# Side-chain preferences of a minibinder for a helical face of a rubrerythrin family protein

A glycine lay near the middle of the binding site, leaving a stretch of helix without a side chain among larger, mostly hydrophobic neighbours. The target was a rubrerythrin family protein from Bacillota, and the binder was an 81-residue minibinder. All structures and outcomes reported here were computed with a structural model and, though plausible, have not been checked by experiment.

Target sequence: MTNTTFSGLEMLKIAILMEEEGYDFYINGANYTKGKTKEFLLAAAGQEFIHKERFTKLFNDLSTGKEMDSTYLFDIEVTKYLKNLIENQVFDKKEQPKDAFKDLKAALTYSLKTEQLTISIYTQMYEKVSQNDVTGILSTILEEEKSHAAYFSKLLKEIVA

Starting binder sequence: MNLELNLEIKKIQIKEYDGEEYIIVYVEYKGTDKALIAYKEDEEDEEYELADTEFDGIDEEDADKVEEYLVKAAKEYKESQ

Computed backbone of the complex, before any changes:
């Protein structure tokens, strides 16, 4: 049984992996969609690309100097997700949920769930981090992720109406 | 560099996913870094489109010019490879 706590630098690595998975998810979704949905998935992918770049720079800057002081503990579902994320990176798996892109409703549902999970994890990071560079970046990215979630939620309501 | 739009292209990357090609255009627009993706709606299309939405942060009055400029740059980059 692996440790359920993560260090601050481990959380930055996890953030980089989460942004990469999000980017891959949105790009793969764009392959199976058209029109405005494809356009929005690609726009979201672009933002995830920038988020990954920002976290990568931050990780590199901090790994050569001061460590983050915080440790992080998540509930069992989030811990399982994070461990699976790390495991998939090790085995170089590129599998997506098979049903995620079967139709527009499924794509939007999975996208919203992904954004909500990301918001939850980054909110916990934000609450515990004290380094100003990290809090500034997290605050900006959190606002963008919340905008994504709101937009996908709006699109879902329009479809099921 | 486009001074009228306050838009500078920093890097262009071509990515392929399951046979679909996406051209990622990394820019600085009015002081903010962005990654804008050019793509073809159908493989047979001659022209690229720019994925541009309300949360990309491109001002509405600039949208058409930004798309024209970045799509041209993406196409030229692709042809130079």
């Amino acid at each position: 049984m692996t440790n359920t706590t993560f260090s601050g630098l481990e959380m930055l690595k996890i953030a980089i992996l989460m942004e990469e998975e999000g980017y891959d998810f949105y790009i793969n979704g764009a392959n199976y969609t058209k029109g405005k949905t494809k356009e929005f998935l690609l726009a979201a992918a672009g933002q995830e690309f920038i988020h990954k770049e920002r976290f990568t720079k931050l990780f590199n800057d901090l790994s050569t100097g001061k460590e983050m002081d915080s440790t992080y503990l998540f509930d069992i579902e989030v811990t399982k997700y994070l461990k699976n994320l790390i495991e998939n990176q090790v085995f170089d798996k590129k599998e997506q949920p098979k049903d995620a892109f079967k139709d527009l409703k499924a794509a939007l549902t999975y996208s919203l769930k992904t954004e909500q999970l990301t918001i939850s994890i980054y909110t916990q990071m934000y609450e515990k981090v004290s380094q100003n560079d990290v809090t500034g970046i997290l605050s900006t990215i959190l606002e963008e992720e919340k905008s994504h979630a709101a937009y996908f939620s709006k699109l879902l309501k329009e479809i099921v109406a | 560099m486009n001074l009228e739009l306050n838009l500078e292209i920093k890097k262009i990357q071509i990515k392929e996913y399951d046979g679909e090609e996406y051209i990622i255009v990394y820019v600085e627009y009015k002081g903010t870094d962005k990654a804008l993706i050019a793509y073809k709606e159908d493989e047979e299309d001659e022209e690229y489109e720019l994925a541009d939405t309300e949360f990309d942060g491109i001002d509405e009055e600039d949208a058409d010019k930004v798309e024209e400029y970045l799509v041209k740059a993406a196409k030229e980059y692709k042809e130079s490879q």

The starting binder laid three strands across the helical surface around target Gly46, while its loops reached target Lys34 and Tyr151. Each variant was compared with its parent, the best design up to that point.

## The central patch and its flanking loop

A35L was predicted to be damaging. On the third strand, binder Ala35 rested against target Gly46, Phe49 and Ile50. Leucine met the same residues, and binder Tyr22 gained a contact with target Lys38. Because glycine lets a partner approach a helix closely, the longer side chain may have crowded the fit.

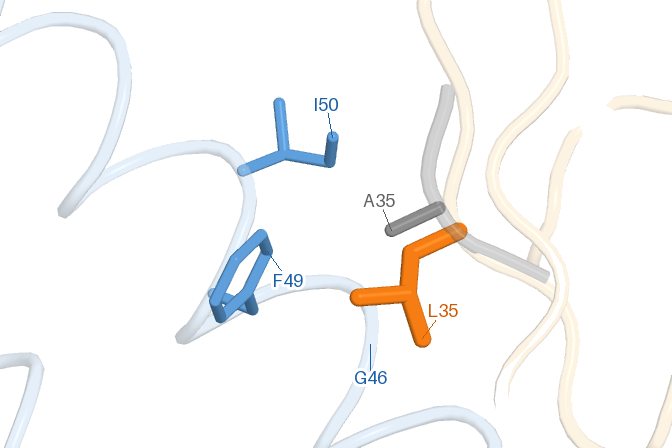
The A35L edit beside target Gly46, Phe49 and Ile50, with the old side chain in gray, the new one in orange and target residues in blue. Dashes in these pictures mark polar contacts in a single prediction; the text follows the consensus of the predictions, so the two can differ.

For A35I, the prediction was also damaging. The binder shifted, and isoleucine lay against target Ile27, Leu42 and Ala45 instead of alanine's partners. Isoleucine generally suits strands, but its branch next to the backbone probably could not be housed in the original arrangement.

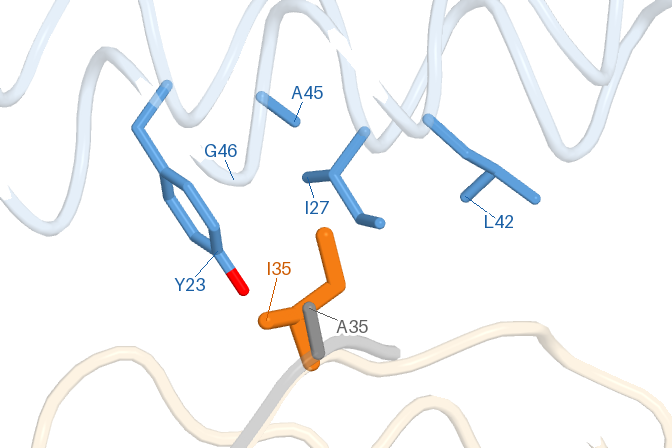
A35I, with the old binder laid onto the new pose, near target Tyr23, Ile27, Leu42, Ala45 and Gly46.

Y39R was predicted to be severely damaging. Binder Tyr39, in a loop, had leaned against target Lys38 and Leu42, whereas the variant could not be placed reliably on the target. An aromatic ring can cover both leucine and the hydrocarbon stem of lysine. Arginine may have given up that cover while bringing a like charge near Lys38.

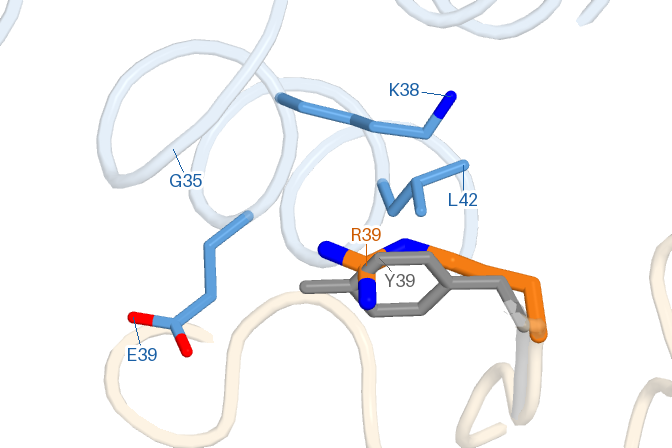
Y39R, laid onto the earlier design's pose, with target Gly35, Lys38, Glu39 and Leu42.

A strongly damaging effect was predicted for A35F. Alanine's seat on target Gly46, Phe49 and Ile50 gave way to no dependable binding arrangement, so the ring's contacts could not be read. Too much bulk was the likely cause. The starting design remained the parent.

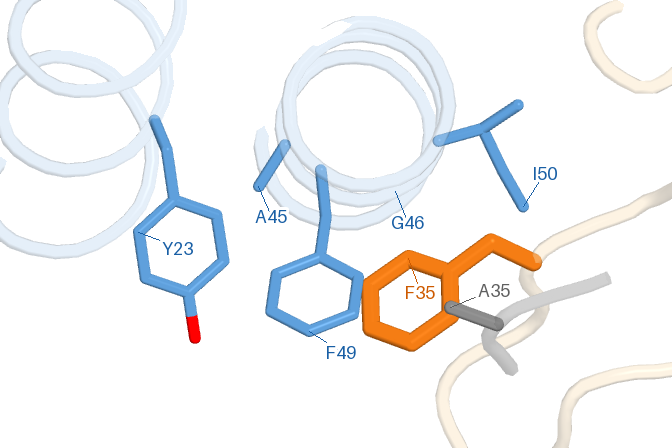
A35F with target Tyr23, Ala45, Gly46, Phe49 and Ile50.

## The polar edge and the centre

Y17R was predicted to be highly advantageous and was carried forward. On the first strand, binder Tyr17 had touched target Tyr23 and Ile27, with a backbone hydrogen bond to Asn31. Arginine left Tyr23 but kept the other interactions, adding a salt bridge to target Asp24 and a hydrogen bond to Asn28. A flexible, charged side chain plausibly suited this polar edge better than a rigid ring.

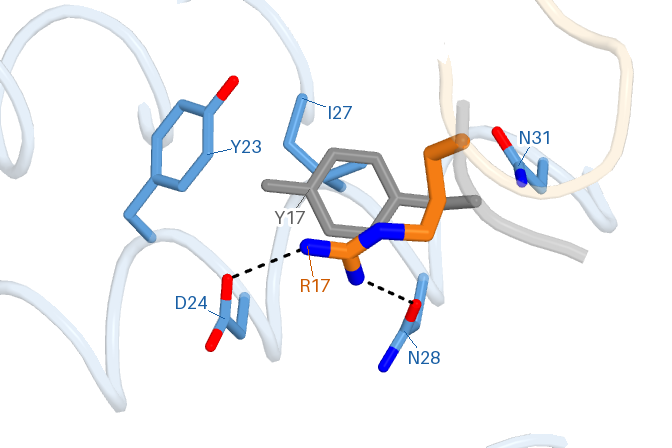
Y17R with target Tyr23, Asp24, Ile27, Asn28 and Asn31.

On the Y17R parent, A35L was predicted to be severely damaging. Leucine retained target Gly46, Phe49 and Ile50, and binder Asp52 gained a hydrogen bond between its backbone and that of target Glu39. However, binder Tyr26 and Asp33 lost target Ile50, and binder Ile37 lost target Leu42, suggesting that leucine propped its neighbours away from the helix.

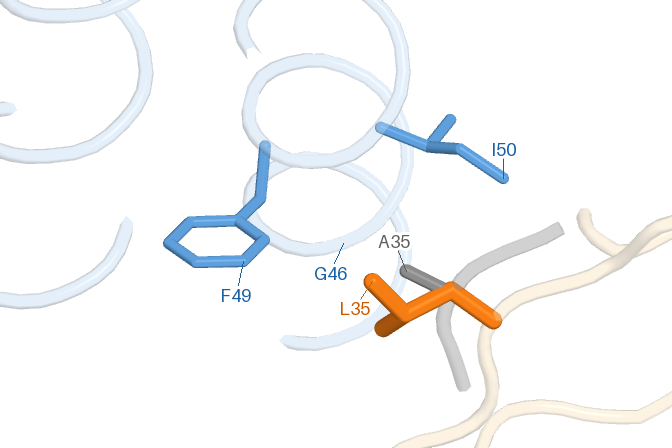
A35L with target Gly46, Phe49 and Ile50.

## The loop beside target Gln47

D56G was advantageous in the prediction, making Y17R+D56G the parent. Binder Asp56 had formed a hydrogen bond with target Gln47, which glycine only grazed. The contacts did not explain the gain, although glycine's backbone freedom may have eased the loop next to binder Phe55.

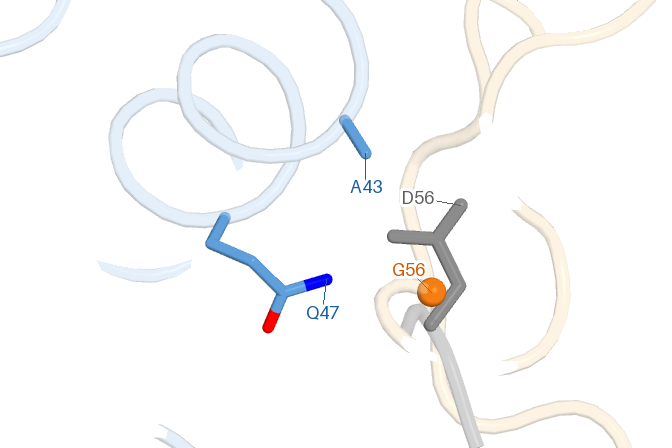
D56G with target Ala43 and Gln47.

## Across the three strands

R17E was predicted to be tolerated, with no clear change from the parent. Glutamate kept the contact with target Ile27 but lost the bonds to Asp24, Asn28 and Asn31. Binder Glu20 gained a salt bridge to target Lys38, which may have compensated. Even so, tolerance of a reversed charge argued that the Asp24 salt bridge was dispensable.

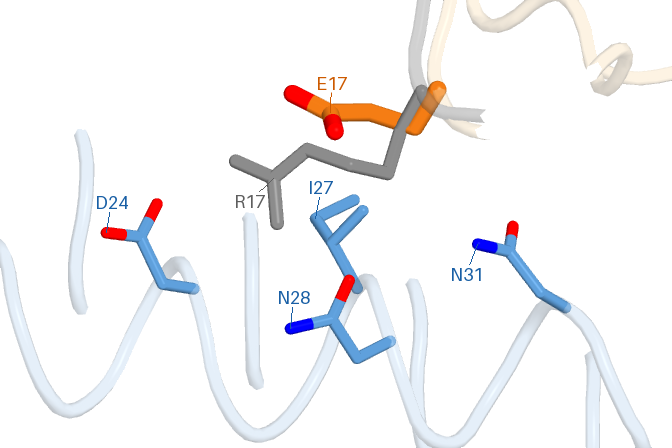
R17E with target Asp24, Ile27, Asn28 and Asn31.

The prediction for K34L was neutral. Binder Lys34, on the third strand, only brushed target Ile50, as did leucine, so the added hydrophobic surface apparently found little use. Binder Ala35 lost target Ile50 and binder Glu54 lost its salt bridge to target Lys154, without evident cost.

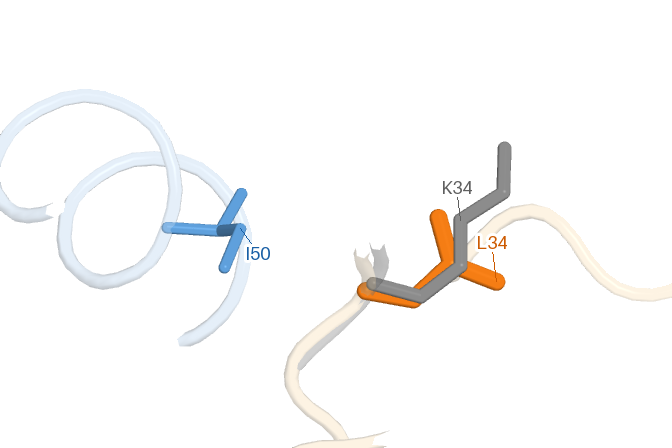
The binder's K34L edit with target Ile50.

I24L was likewise predicted to be tolerated. On the second strand, binder Ile24 had spanned target Tyr23 and Phe49, whereas leucine reached only Phe49. Binder Ala35 also lost target Ile50, and binder Ile37 lost target Ala45 and Gly46. A hydrophobic residue of similar size seemed sufficient despite the sparser contact.

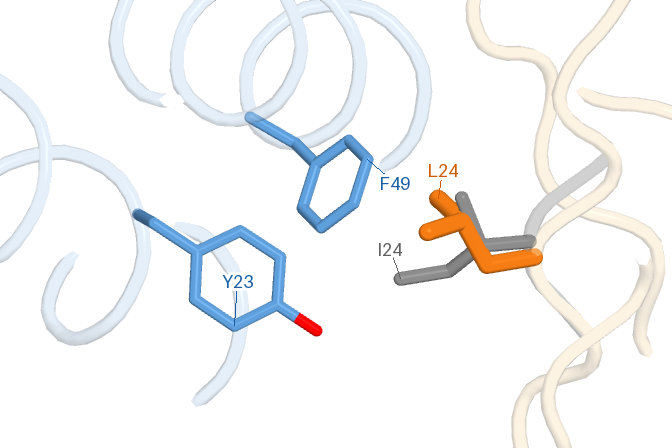
I24L with target Tyr23 and Phe49.

R17K made no appreciable predicted difference. Lysine preserved the contact with target Ile27 and the backbone hydrogen bond to Asn31, but not arginine's bonds to Asp24 and Asn28. Together with R17E, this suggested that Y17R owed its benefit more to replacing tyrosine with a flexible, polar chain than to those particular bonds.

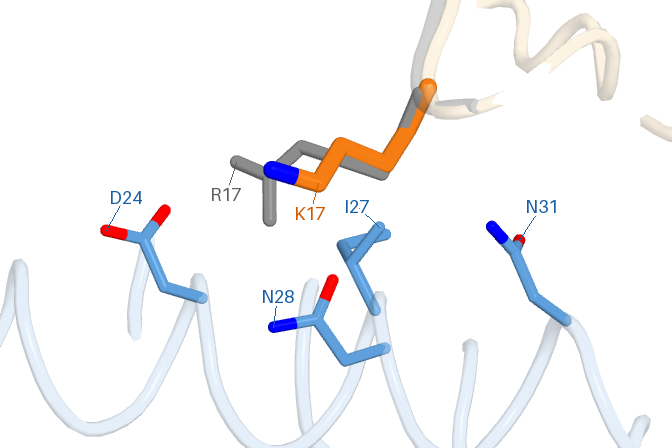
R17K with target Asp24, Ile27, Asn28 and Asn31.

Made on the parent, still Y17R+D56G, A35L was predicted to be damaging. Leucine again kept alanine's partners, but binder Tyr26 and Asp33 lost target Ile50, and binder Ile24 lost target Tyr23. Binder Glu49 also came near the like charge of target Glu39. A new contact from binder Lys15 to target Phe49 and a hydrogen bond from binder Tyr26 to target Glu53 apparently did not offset these changes.

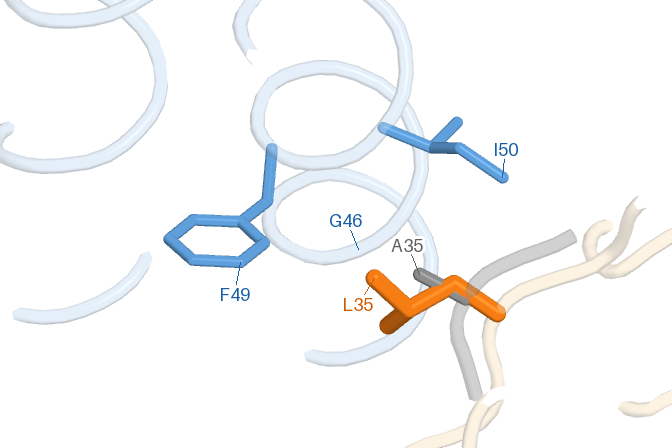
A35L with target Gly46, Phe49 and Ile50.

Q13E was tolerated, according to the prediction. Glutamine and glutamate at this first-strand position both made only glancing contact with target Phe49, so the new charge probably stayed exposed to solvent.

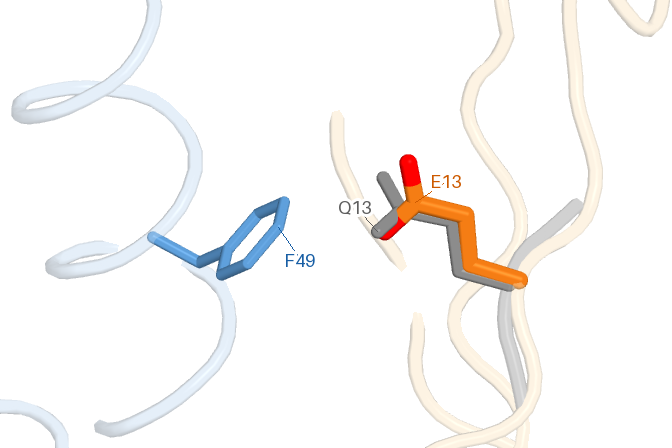
Q13E with target Phe49.

A neutral outcome was predicted for K11H. Binder Lys11, also on the first strand, had just reached target Glu53, and histidine made no persistent contact. Any attraction between the original charges evidently mattered little.

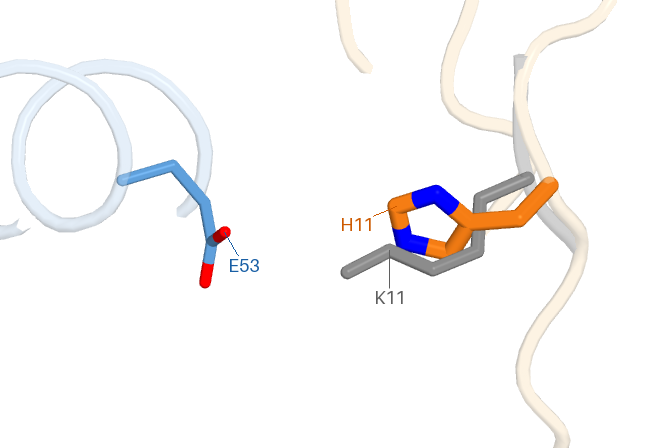
K11H with target Glu53.

## The loop spanning target Leu42 and Tyr151

A51R was predicted to be damaging. Binder Ala51 had nestled against target Leu42 and Ala43, whereas arginine lay against Glu39 without forming a salt bridge. Binder Gln13 and Tyr26 gained target Phe49, but Tyr26 and Asp33 lost target Ile50, and Asp33 lost its backbone hydrogen bond to target Arg54. The long side chain seemed to unsettle the fit well beyond its own loop.

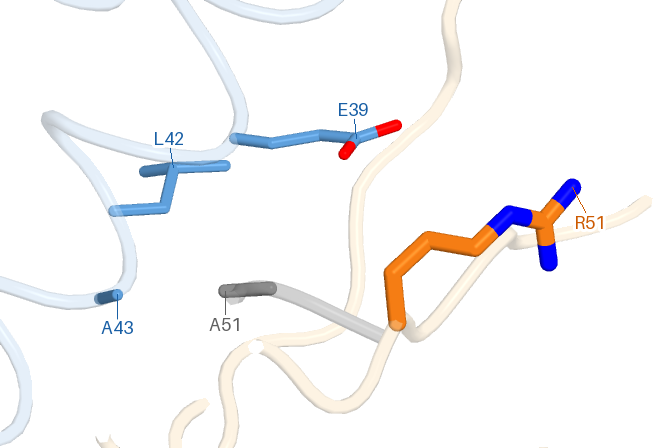
A51R with target Glu39, Leu42 and Ala43.

F55L was predicted to be tolerated and left the parent in place. Binder Phe55 sat among target Phe40, Ala43, Ala44, Gln47, His148, Tyr151 and Phe152. Leucine reached all of them and added a backbone hydrogen bond to Gln47, implying that hydrophobic filling of this pocket did not require an aromatic ring.

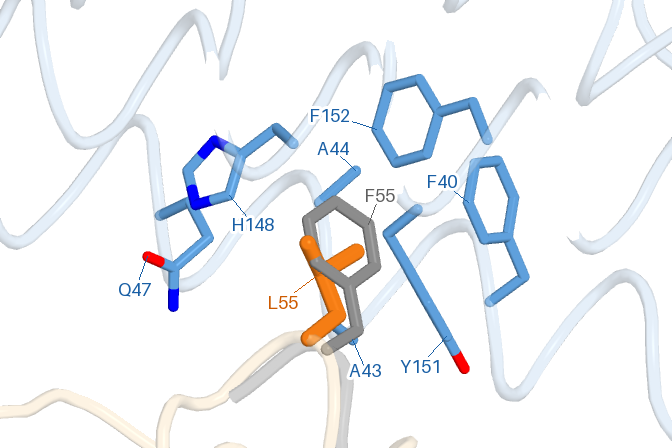
F55L with target Phe40, Ala43, Ala44, Gln47, His148, Tyr151 and Phe152.

## The interface as a whole

The best design was Y17R+D56G. Its interface was modelled with confidence, and the two edits together were predicted to be highly advantageous relative to the start.

Final binder sequence: MNLELNLEIKKIQIKERDGEEYIIVYVEYKGTDKALIAYKEDEEDEEYELADTEFGGIDEEDADKVEEYLVKAAKEYKESQ

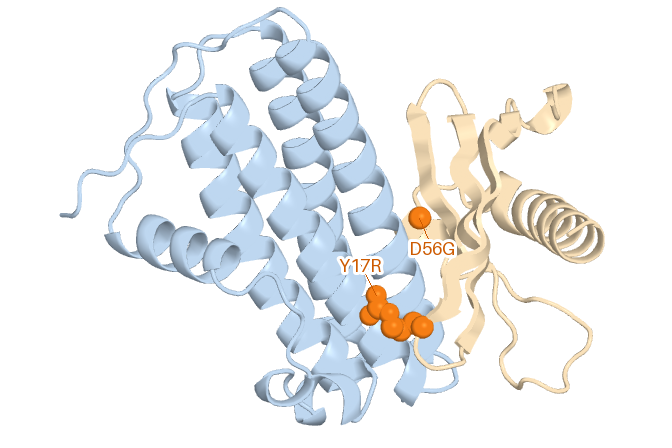
The final complex, with the target in pale blue, the binder in pale orange and the Y17R+D56G positions as orange spheres.

The predictions favored a close hydrophobic fit over target Leu42, Gly46, Phe49 and Ile50, supplied by binder Tyr22, Ile24, Tyr26, Ala35 and Ile37. In the binder's loops, they favored tyrosine at 39 against target Lys38 and Leu42, phenylalanine or leucine at 55 in the pocket by target Tyr151, and glycine over aspartate at 56. Binder position 17 suited a long, flexible side chain of either charge, while positions 11, 13, 24 and 34 accepted the edits tried.

Above all, the predictions favored keeping alanine at binder positions 35 and 51, where the partners approached closely. They argued against added bulk at either position, arginine at 39 and tyrosine at 17.